Student: The target is an XdhC-CoxI domain-containing protein from Pseudomonadota.

Its sequence: MSKKEDNNILYKAKEIIQNGSTVALATVISTWGSSPRPVGSVMLIEQNGKFYGSVSGGCIEAEVIESALKTIEDKKIRKLDFGVSNDKAWEVGLACGGKISVLIENLE

The starting minibinder: MKYSKEELELVYDALEYYANEYEKNRDEIKDPKKFLIAVFQIKVGGKAKLLDIIIDILDDLDDAGGSEEELEIIRKHMKKIKKEIEKYDQ

Computed backbone of the complex, before any changes:
């Protein structure tokens, strides 16, 4: 995969913040089994819903974006767990071959 | 001072943890840059000004030819951070 993709996303985050805009950073912090994206994969979400990068190759990005927009509004850190049975679990995570945890923070 | 002592101590501790884990588990860590990003987010969090530190380290790691050089780069940055922390004690 891209060796510089993560650096470019982090540079983009700084650019957005320097321009006075609001952005959230989603990071894969834990995986179990066959996850499509490894630990440390990042996704950047702007307030308007535009995003850069990926945490799951398409499996959970919509839920991550939804939670990121909430985090941008209230500044609360969120942790999403997929591929396990609970109120926030999505069966889409199982289709991605395992379990994944994503940490979502507003960047200021 | 651009960074507080407390912020620098968090970064130093995160890098120390990363270096120890990478050295111990080289065969299991397939993407050291992504592992560093995850450790940094877990232990330090997403403050925009602290992103400068991790970005500088990630840029240095792009030129590393293997785990020994990567660890040397991490320890070099740890030494720089330690010097900044020590300025608060003078």
């Amino acid at each position: 995969m891209s060796k510089k993709e993560d650096n470019n996303i982090l540079y983009k985050a700084k650019e957005i913040i320097q321009n006075g805009s609001t952005v959230a950073l989603a990071t894969v912090i834990s995986t179990w089994g066959s996850s499509p994206r490894p630990v440390g994969s990042v996704m950047l979400i702007e307030q308007n819903g535009k995003f850069y990068g990926s945490v799951s190759g398409g499996c959970i990005e919509a839920e991550v974006i939804e939670s990121a927009l909430k985090t941008i509004e209230d500044k609360k850190i969120r942790k999403l767990d997929f591929g396990v049975s609970n109120d926030k679990a999505w069966e889409v995570g199982l289709a991605c071959g395992g379990k994944i945890s994503v940490l979502i923070e507003n960047l200021e | 001072m651009k960074y507080s002592k407390e912020e620098l101590e968090l970064v130093y501790d995160a890098l120390e943890y990363y270096a120890n884990e990478y050295e111990k588990n080289r065969d299991e860590i397939k993407d050291p840059k992504k592992f560093l990003i995850a450790v940094f987010q877990i232990k330090v969090g997403g403050k925009a000004k602290l992103l400068d530190i991790i970005i500088d380290i990630l840029d240095d790691l792009d030129d590393a030819g293997g785990s020994e050089e990567e660890l040397e780069i991490i320890r070099k940055h740890m030494k720089k951070i330690k010097k900044e922390i020590e300025k608060y004690d003078q």

Every structure and binding outcome here comes from prediction, not measurement.

The first trial is K34Y, in the binder's second helix. How does it fare?

Tutor: It comes out behind the starting design in the prediction. The binder's K34 forms a salt bridge with target D6 and lies against P38 and G40. Tyrosine keeps that packing and hydrogen bonds to target D6 and the backbone of S2, but has no charge to offer. Binder K33 also loses its hydrogen bonds, so either loss may matter. The starting design remains the template, the best design so far, on which the next trial is built.

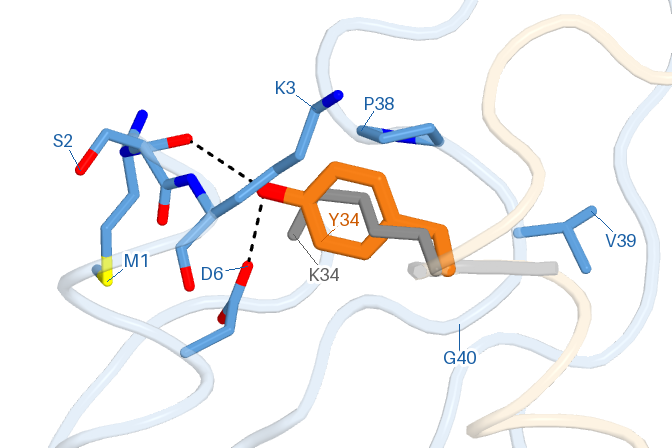
K34Y near target S2, D6, P38 and G40, with the old side chain gray, the new one orange and target residues blue. Throughout, dashed lines are the polar contacts of just the one model drawn; the text follows the consensus of the predictions, so the two can differ.

Student: What about D31H, in the loop before that helix?

Tutor: The modelled interaction gets stronger. Aspartate has no lasting contact with the target, whereas histidine rests against target P38. A flat ring suits the surface of a proline, which may explain the gain even though binder K33 loses its hydrogen bonds to target K3 and N7. D31H joins the template.

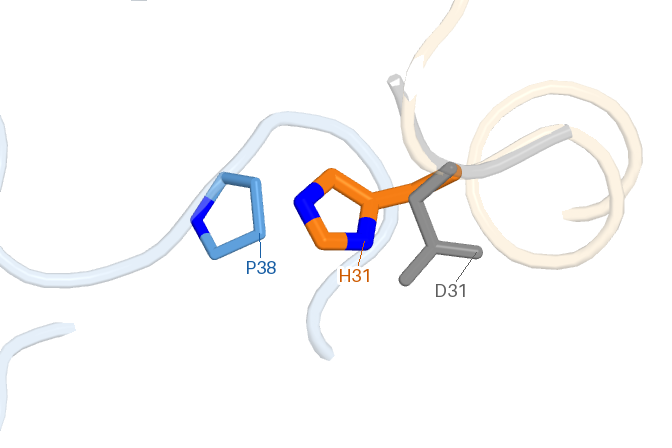
D31H beside target P38.

Student: And K33H, in the second helix?

Tutor: It scores about level with the template. Lysine now only grazes target N7, and histidine leans on target K3 instead. That looks like an even trade between minor contacts, and the binder keeps K33.

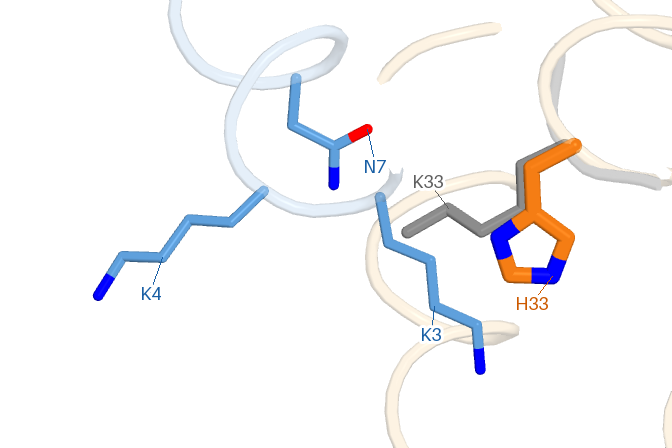
K33H with target K3, K4 and N7.

Student: What happens with L51W+I55Y, both in the third helix?

Tutor: The pair scores far below the template and is dropped. Binder I55 nestles against target L10, Y11 and K14, while L51 brushes target L10, A13 and L107. With the aromatic replacements, the binder can no longer be placed reliably. The rings are probably too bulky for this space, although the trial cannot separate their effects.

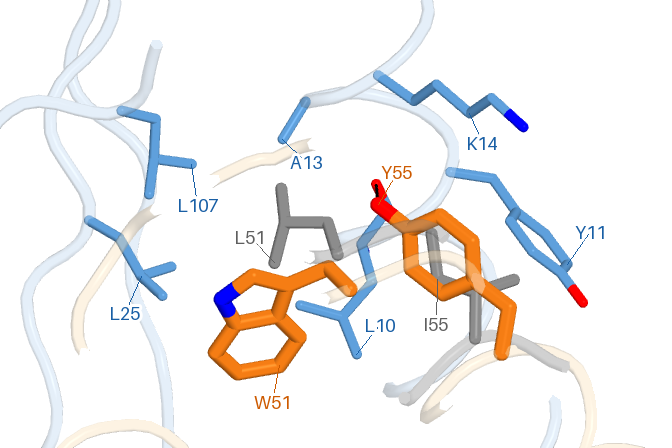
L51W+I55Y among target L10, Y11, A13, K14 and L107.

Student: Staying in that helix, how does A48N+D52E do?

Tutor: It comes out far behind in the prediction, so neither replacement is kept. The binder's small A48 fits against target I17 and E108, and its D52 makes a salt bridge with target K14. The variant has no trustworthy bound structure to inspect. Asparagine may crowd a close approach, or the longer glutamate may misplace the charge.

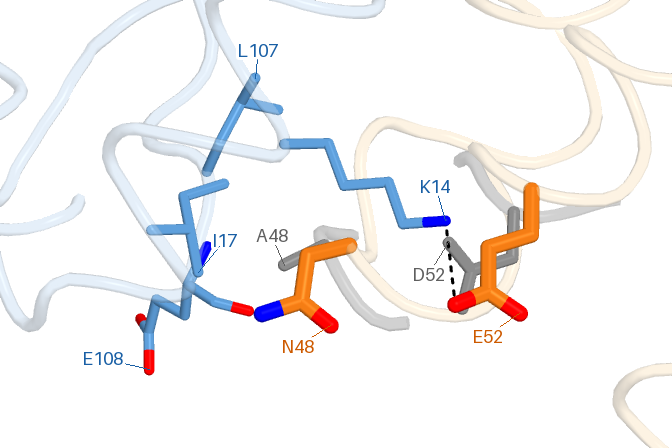
A48N+D52E with target K14, I17, L107 and E108.

Student: I42S+D59T changes the second and third helices together. What is the result?

Tutor: It is expected to be a weaker binder, and the template stands. Binder I42 has a hydrophobic contact with target I29, which serine hardly reaches. Binder D59 lies against target Y11 and hydrogen bonds to it, while threonine merely skims target N7. Both positions give something up, so either could account for the decline.

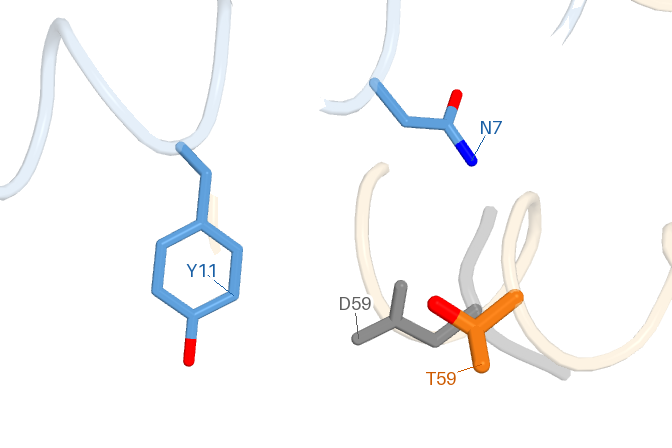
D59T with target N7 and Y11.

Student: How about K34R+I42L, both in the second helix?

Tutor: The modelled interaction gets weaker, and the pair is set aside. Arginine preserves the salt bridge with target D6 and the packing against P38 and G40, and like lysine it sits near the positive charge of target R37. Leucine still meets target I29. Apart from reduced packing against D6, little changes, so the contacts don't clearly explain this result.

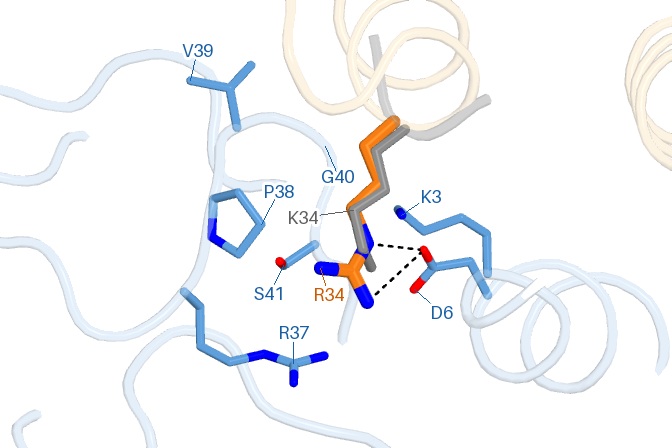
K34R among target D6, R37, P38 and G40.

Student: What does Q41R do, further along the second helix?

Tutor: It is predicted to be harmless, with no real gain, so Q41 stays. Glutamine touches target T27, L103 and E105 and hydrogen bonds to E105. Arginine lies across target L25 and T27 and forms a salt bridge with E105. Both flexible side chains seem able to cross these strands and reach the glutamate.

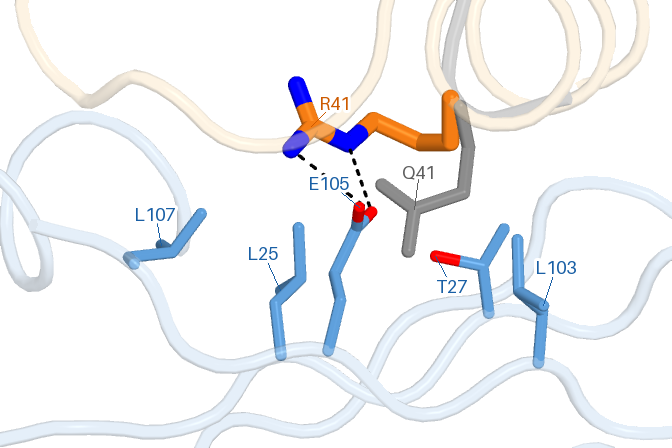
Q41R with target L25, T27, L103 and E105.

Student: Back in the third helix, what about L51K?

Tutor: That scores far below the template, which retains L51. Leucine makes only light contact with target L10, A13 and L107, yet with lysine the prediction finds no convincing way to dock. Those neighbors are all nonpolar, and burying a charge among them is probably costly. A light contact doesn't mean that a position is free to change.

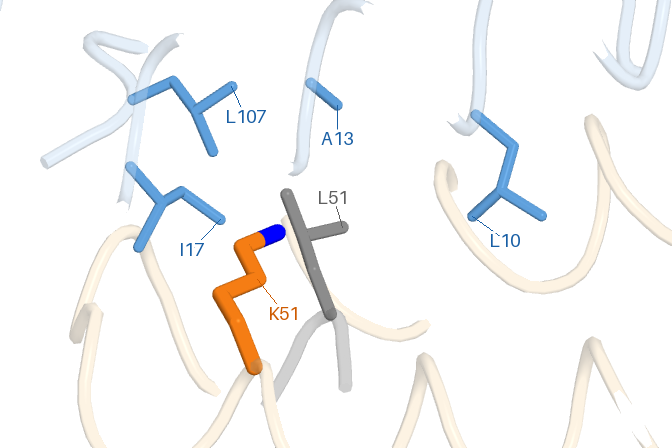
L51K near target L10, A13, I17 and L107.

Student: And K34L?

Tutor: It is predicted to be very harmful and is discarded. Leucine still sits against target D6, P38 and G40, and it removes the positive charge near target R37, but the salt bridge with D6 is gone. Unlike tyrosine, it cannot offer a hydrogen bond in exchange. This suggests that partnering D6 matters more than relieving the repulsion.

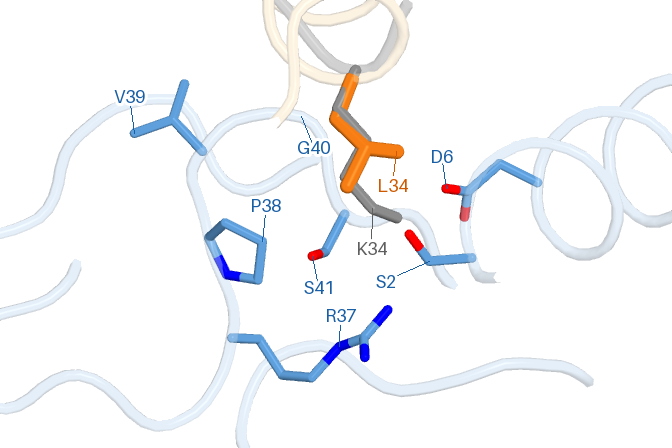
K34L with target D6, R37, P38 and G40.

Student: How does K49R, in the third helix, compare?

Tutor: The modelled interaction is essentially unchanged. Neither lysine nor arginine engages the target consistently from here, and the charge is the same, so there is little for the interface to respond to. The template keeps K49.

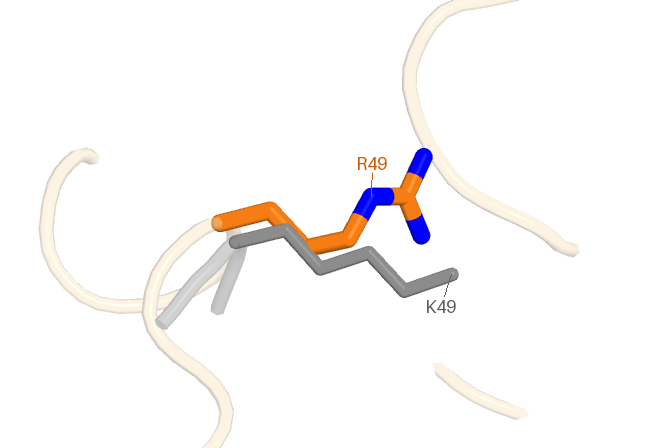
K49R, with no target residue near enough to be drawn.

Student: What is the outcome for Q41L?

Tutor: It is expected to be a much weaker binder and isn't carried forward. Leucine contacts target L25 and T27, as arginine does, but loses touch with target E105, to which glutamine hydrogen bonds. Since arginine reaches E105 and is tolerated, the likely trouble is that the shorter, branched leucine leaves that glutamate without a partner.

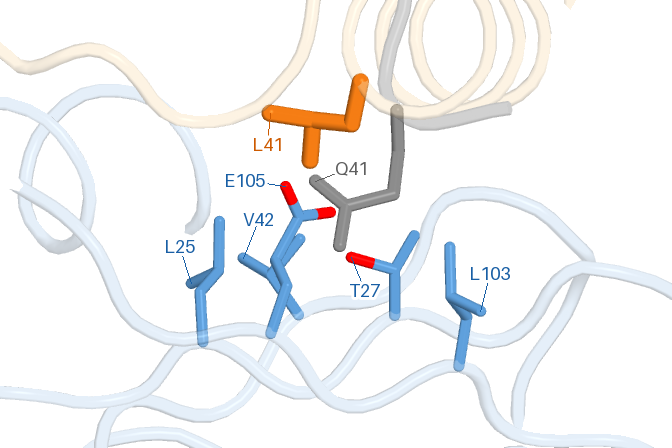
Q41L beside target L25, T27, L103 and E105.

Student: What about L58F, in the third helix?

Tutor: It comes out ahead in the prediction and enters the template. Leucine rests only on target N7, while phenylalanine spreads over D6, N7 and L10 of the target's helix. Elsewhere, binder K33 regains its hydrogen bond to target N7, though binder I37 slips off target D6. There appears to be room here for a ring to cover more surface.

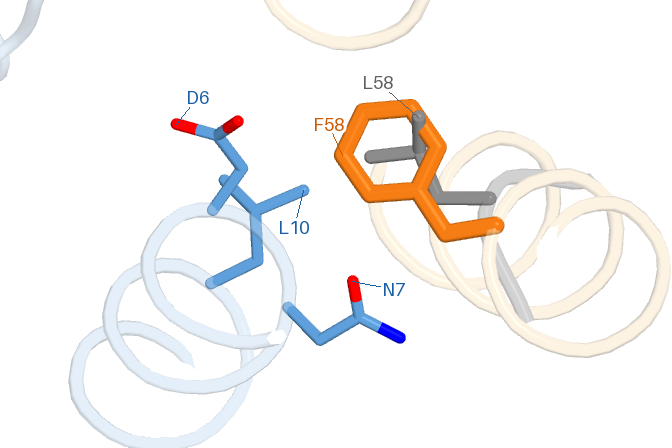
L58F with target D6, N7 and L10.

Student: How does A38M+Q41M turn out, in the second helix?

Tutor: It scores above the template, and both replacements are adopted. Binder A38 scarcely reaches the target, whereas M38 settles against target I29 and V39. Binder M41 gives up glutamine's hydrogen bond but lies along target L25 and E105. The backbone of binder G46 also gains a hydrogen bond to that of target E108. Better hydrophobic filling is a plausible cause, but neither methionine can take the credit alone.

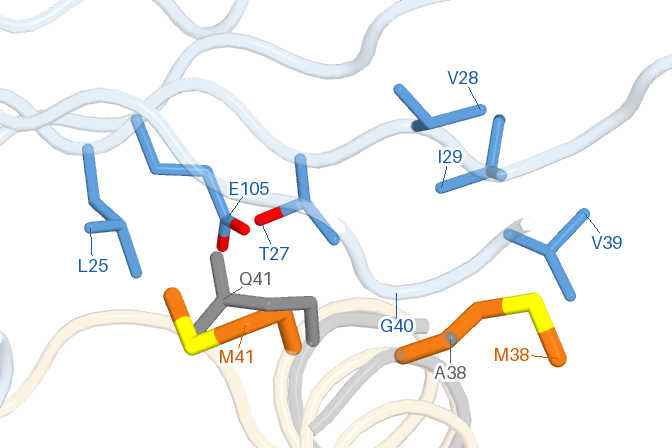
A38M+Q41M among target L25, T27, I29, V39 and E105.

Student: And D62P, in the third helix?

Tutor: This replacement is predicted to be harmful, so D62 remains. Aspartate touches target K4 and hydrogen bonds to target N7, while proline holds on to neither. Binder K33 also loses its contacts with target K3, D6 and N7. The polar network at this end seems to loosen, and proline may distort the helix as well.

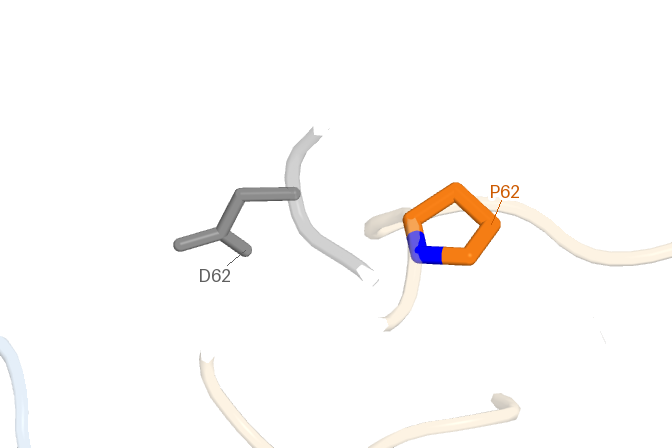
D62P, with the old binder overlaid on the new pose and no target residue close enough to be drawn.

Student: What does M38V do to the template?

Tutor: It comes out about even in the prediction. Valine reaches target I29 and V39 just as methionine does, so a compact hydrophobic side chain seems sufficient. Because those contacts survive, this doesn't reveal which half of A38M+Q41M matters more. M38 is retained.

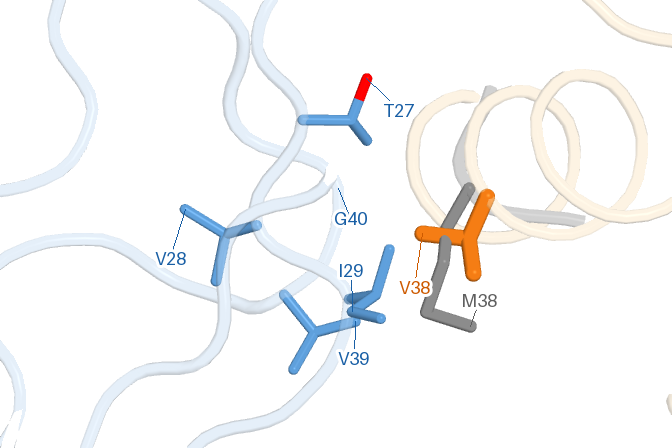
M38V with target T27, I29, V39 and G40.

Student: How does K34N fare?

Tutor: The modelled interaction gets much weaker, and K34 stays. Asparagine hydrogen bonds to target D6 and the backbone of G40, but loses the salt bridge and the packing against target D6, P38 and S41. Binder K33 loses contacts too. Taken with tyrosine and leucine, this suggests that the position needs both reach and a polar tip, preferably a charged one.

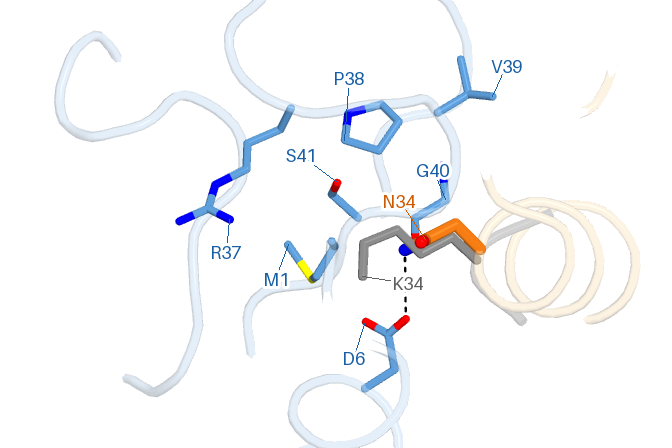
K34N near target D6, P38, G40 and S41.

Student: And M41Y?

Tutor: It falls far behind in the prediction and is not kept. Methionine fits against target L25 and E105, but with tyrosine there is no dependable bound arrangement. A broad, rigid ring probably cannot follow the path that glutamine, arginine and methionine take across these strands.

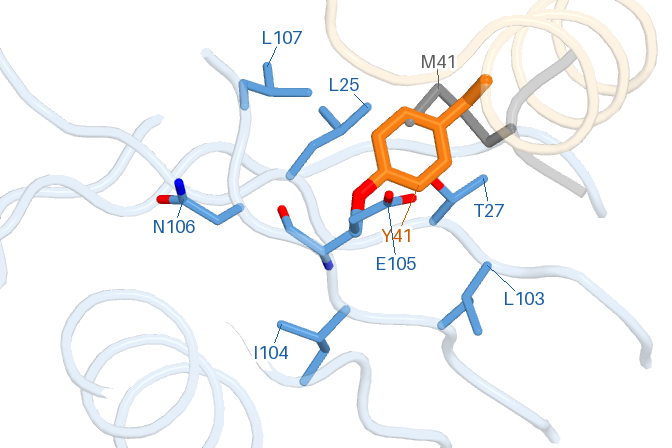
M41Y with target L25, T27, L103 and E105.

Student: Which design is best overall?

Tutor: The one carrying D31H+A38M+Q41M+L58F. It is expected to be a much stronger binder than the starting design, and its interface is predicted with confidence.

Its sequence: MKYSKEELELVYDALEYYANEYEKNRDEIKHPKKFLIMVFMIKVGGKAKLLDIIIDIFDDLDDAGGSEEELEIIRKHMKKIKKEIEKYDQ

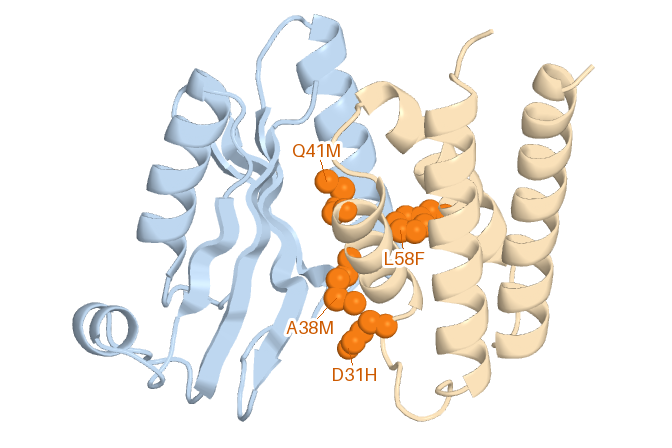
The whole final complex, with the target pale blue, the binder pale orange and the side chains that differ from the start as orange spheres.

Student: So what does this target want from a binder?

Tutor: The predictions favor two helices presenting a fitted hydrophobic surface, edged with polar contacts. On the binder's second helix, that means lysine at 34 to pair with target D6 and lie across P38 and G40, methionine or valine at 38 against target I29 and V39, and isoleucine at 42, also against I29. Position 41 does best with a long, flexible side chain that reaches target E105. In the preceding loop, histidine at 31 adds contact with target P38.

On the third helix, they favor phenylalanine at 58 over target D6, N7 and L10, leucine at 51, and aspartate at 62 to hydrogen bond to target N7. The best design also keeps a small A48 near target I17, I55 against the target's helix, and the acidic D52 and D59 facing target K14 and Y11. Evidence for those four, as for I42, comes only from paired replacements.

The things to avoid are an uncharged residue at 34, leucine or tyrosine at 41, lysine at 51, large rings at 51 and 55 together, lengthening 48 and 52 together, and proline at 62. Added bulk is predicted to help where it covers open target surface and leaves the salt bridges in place.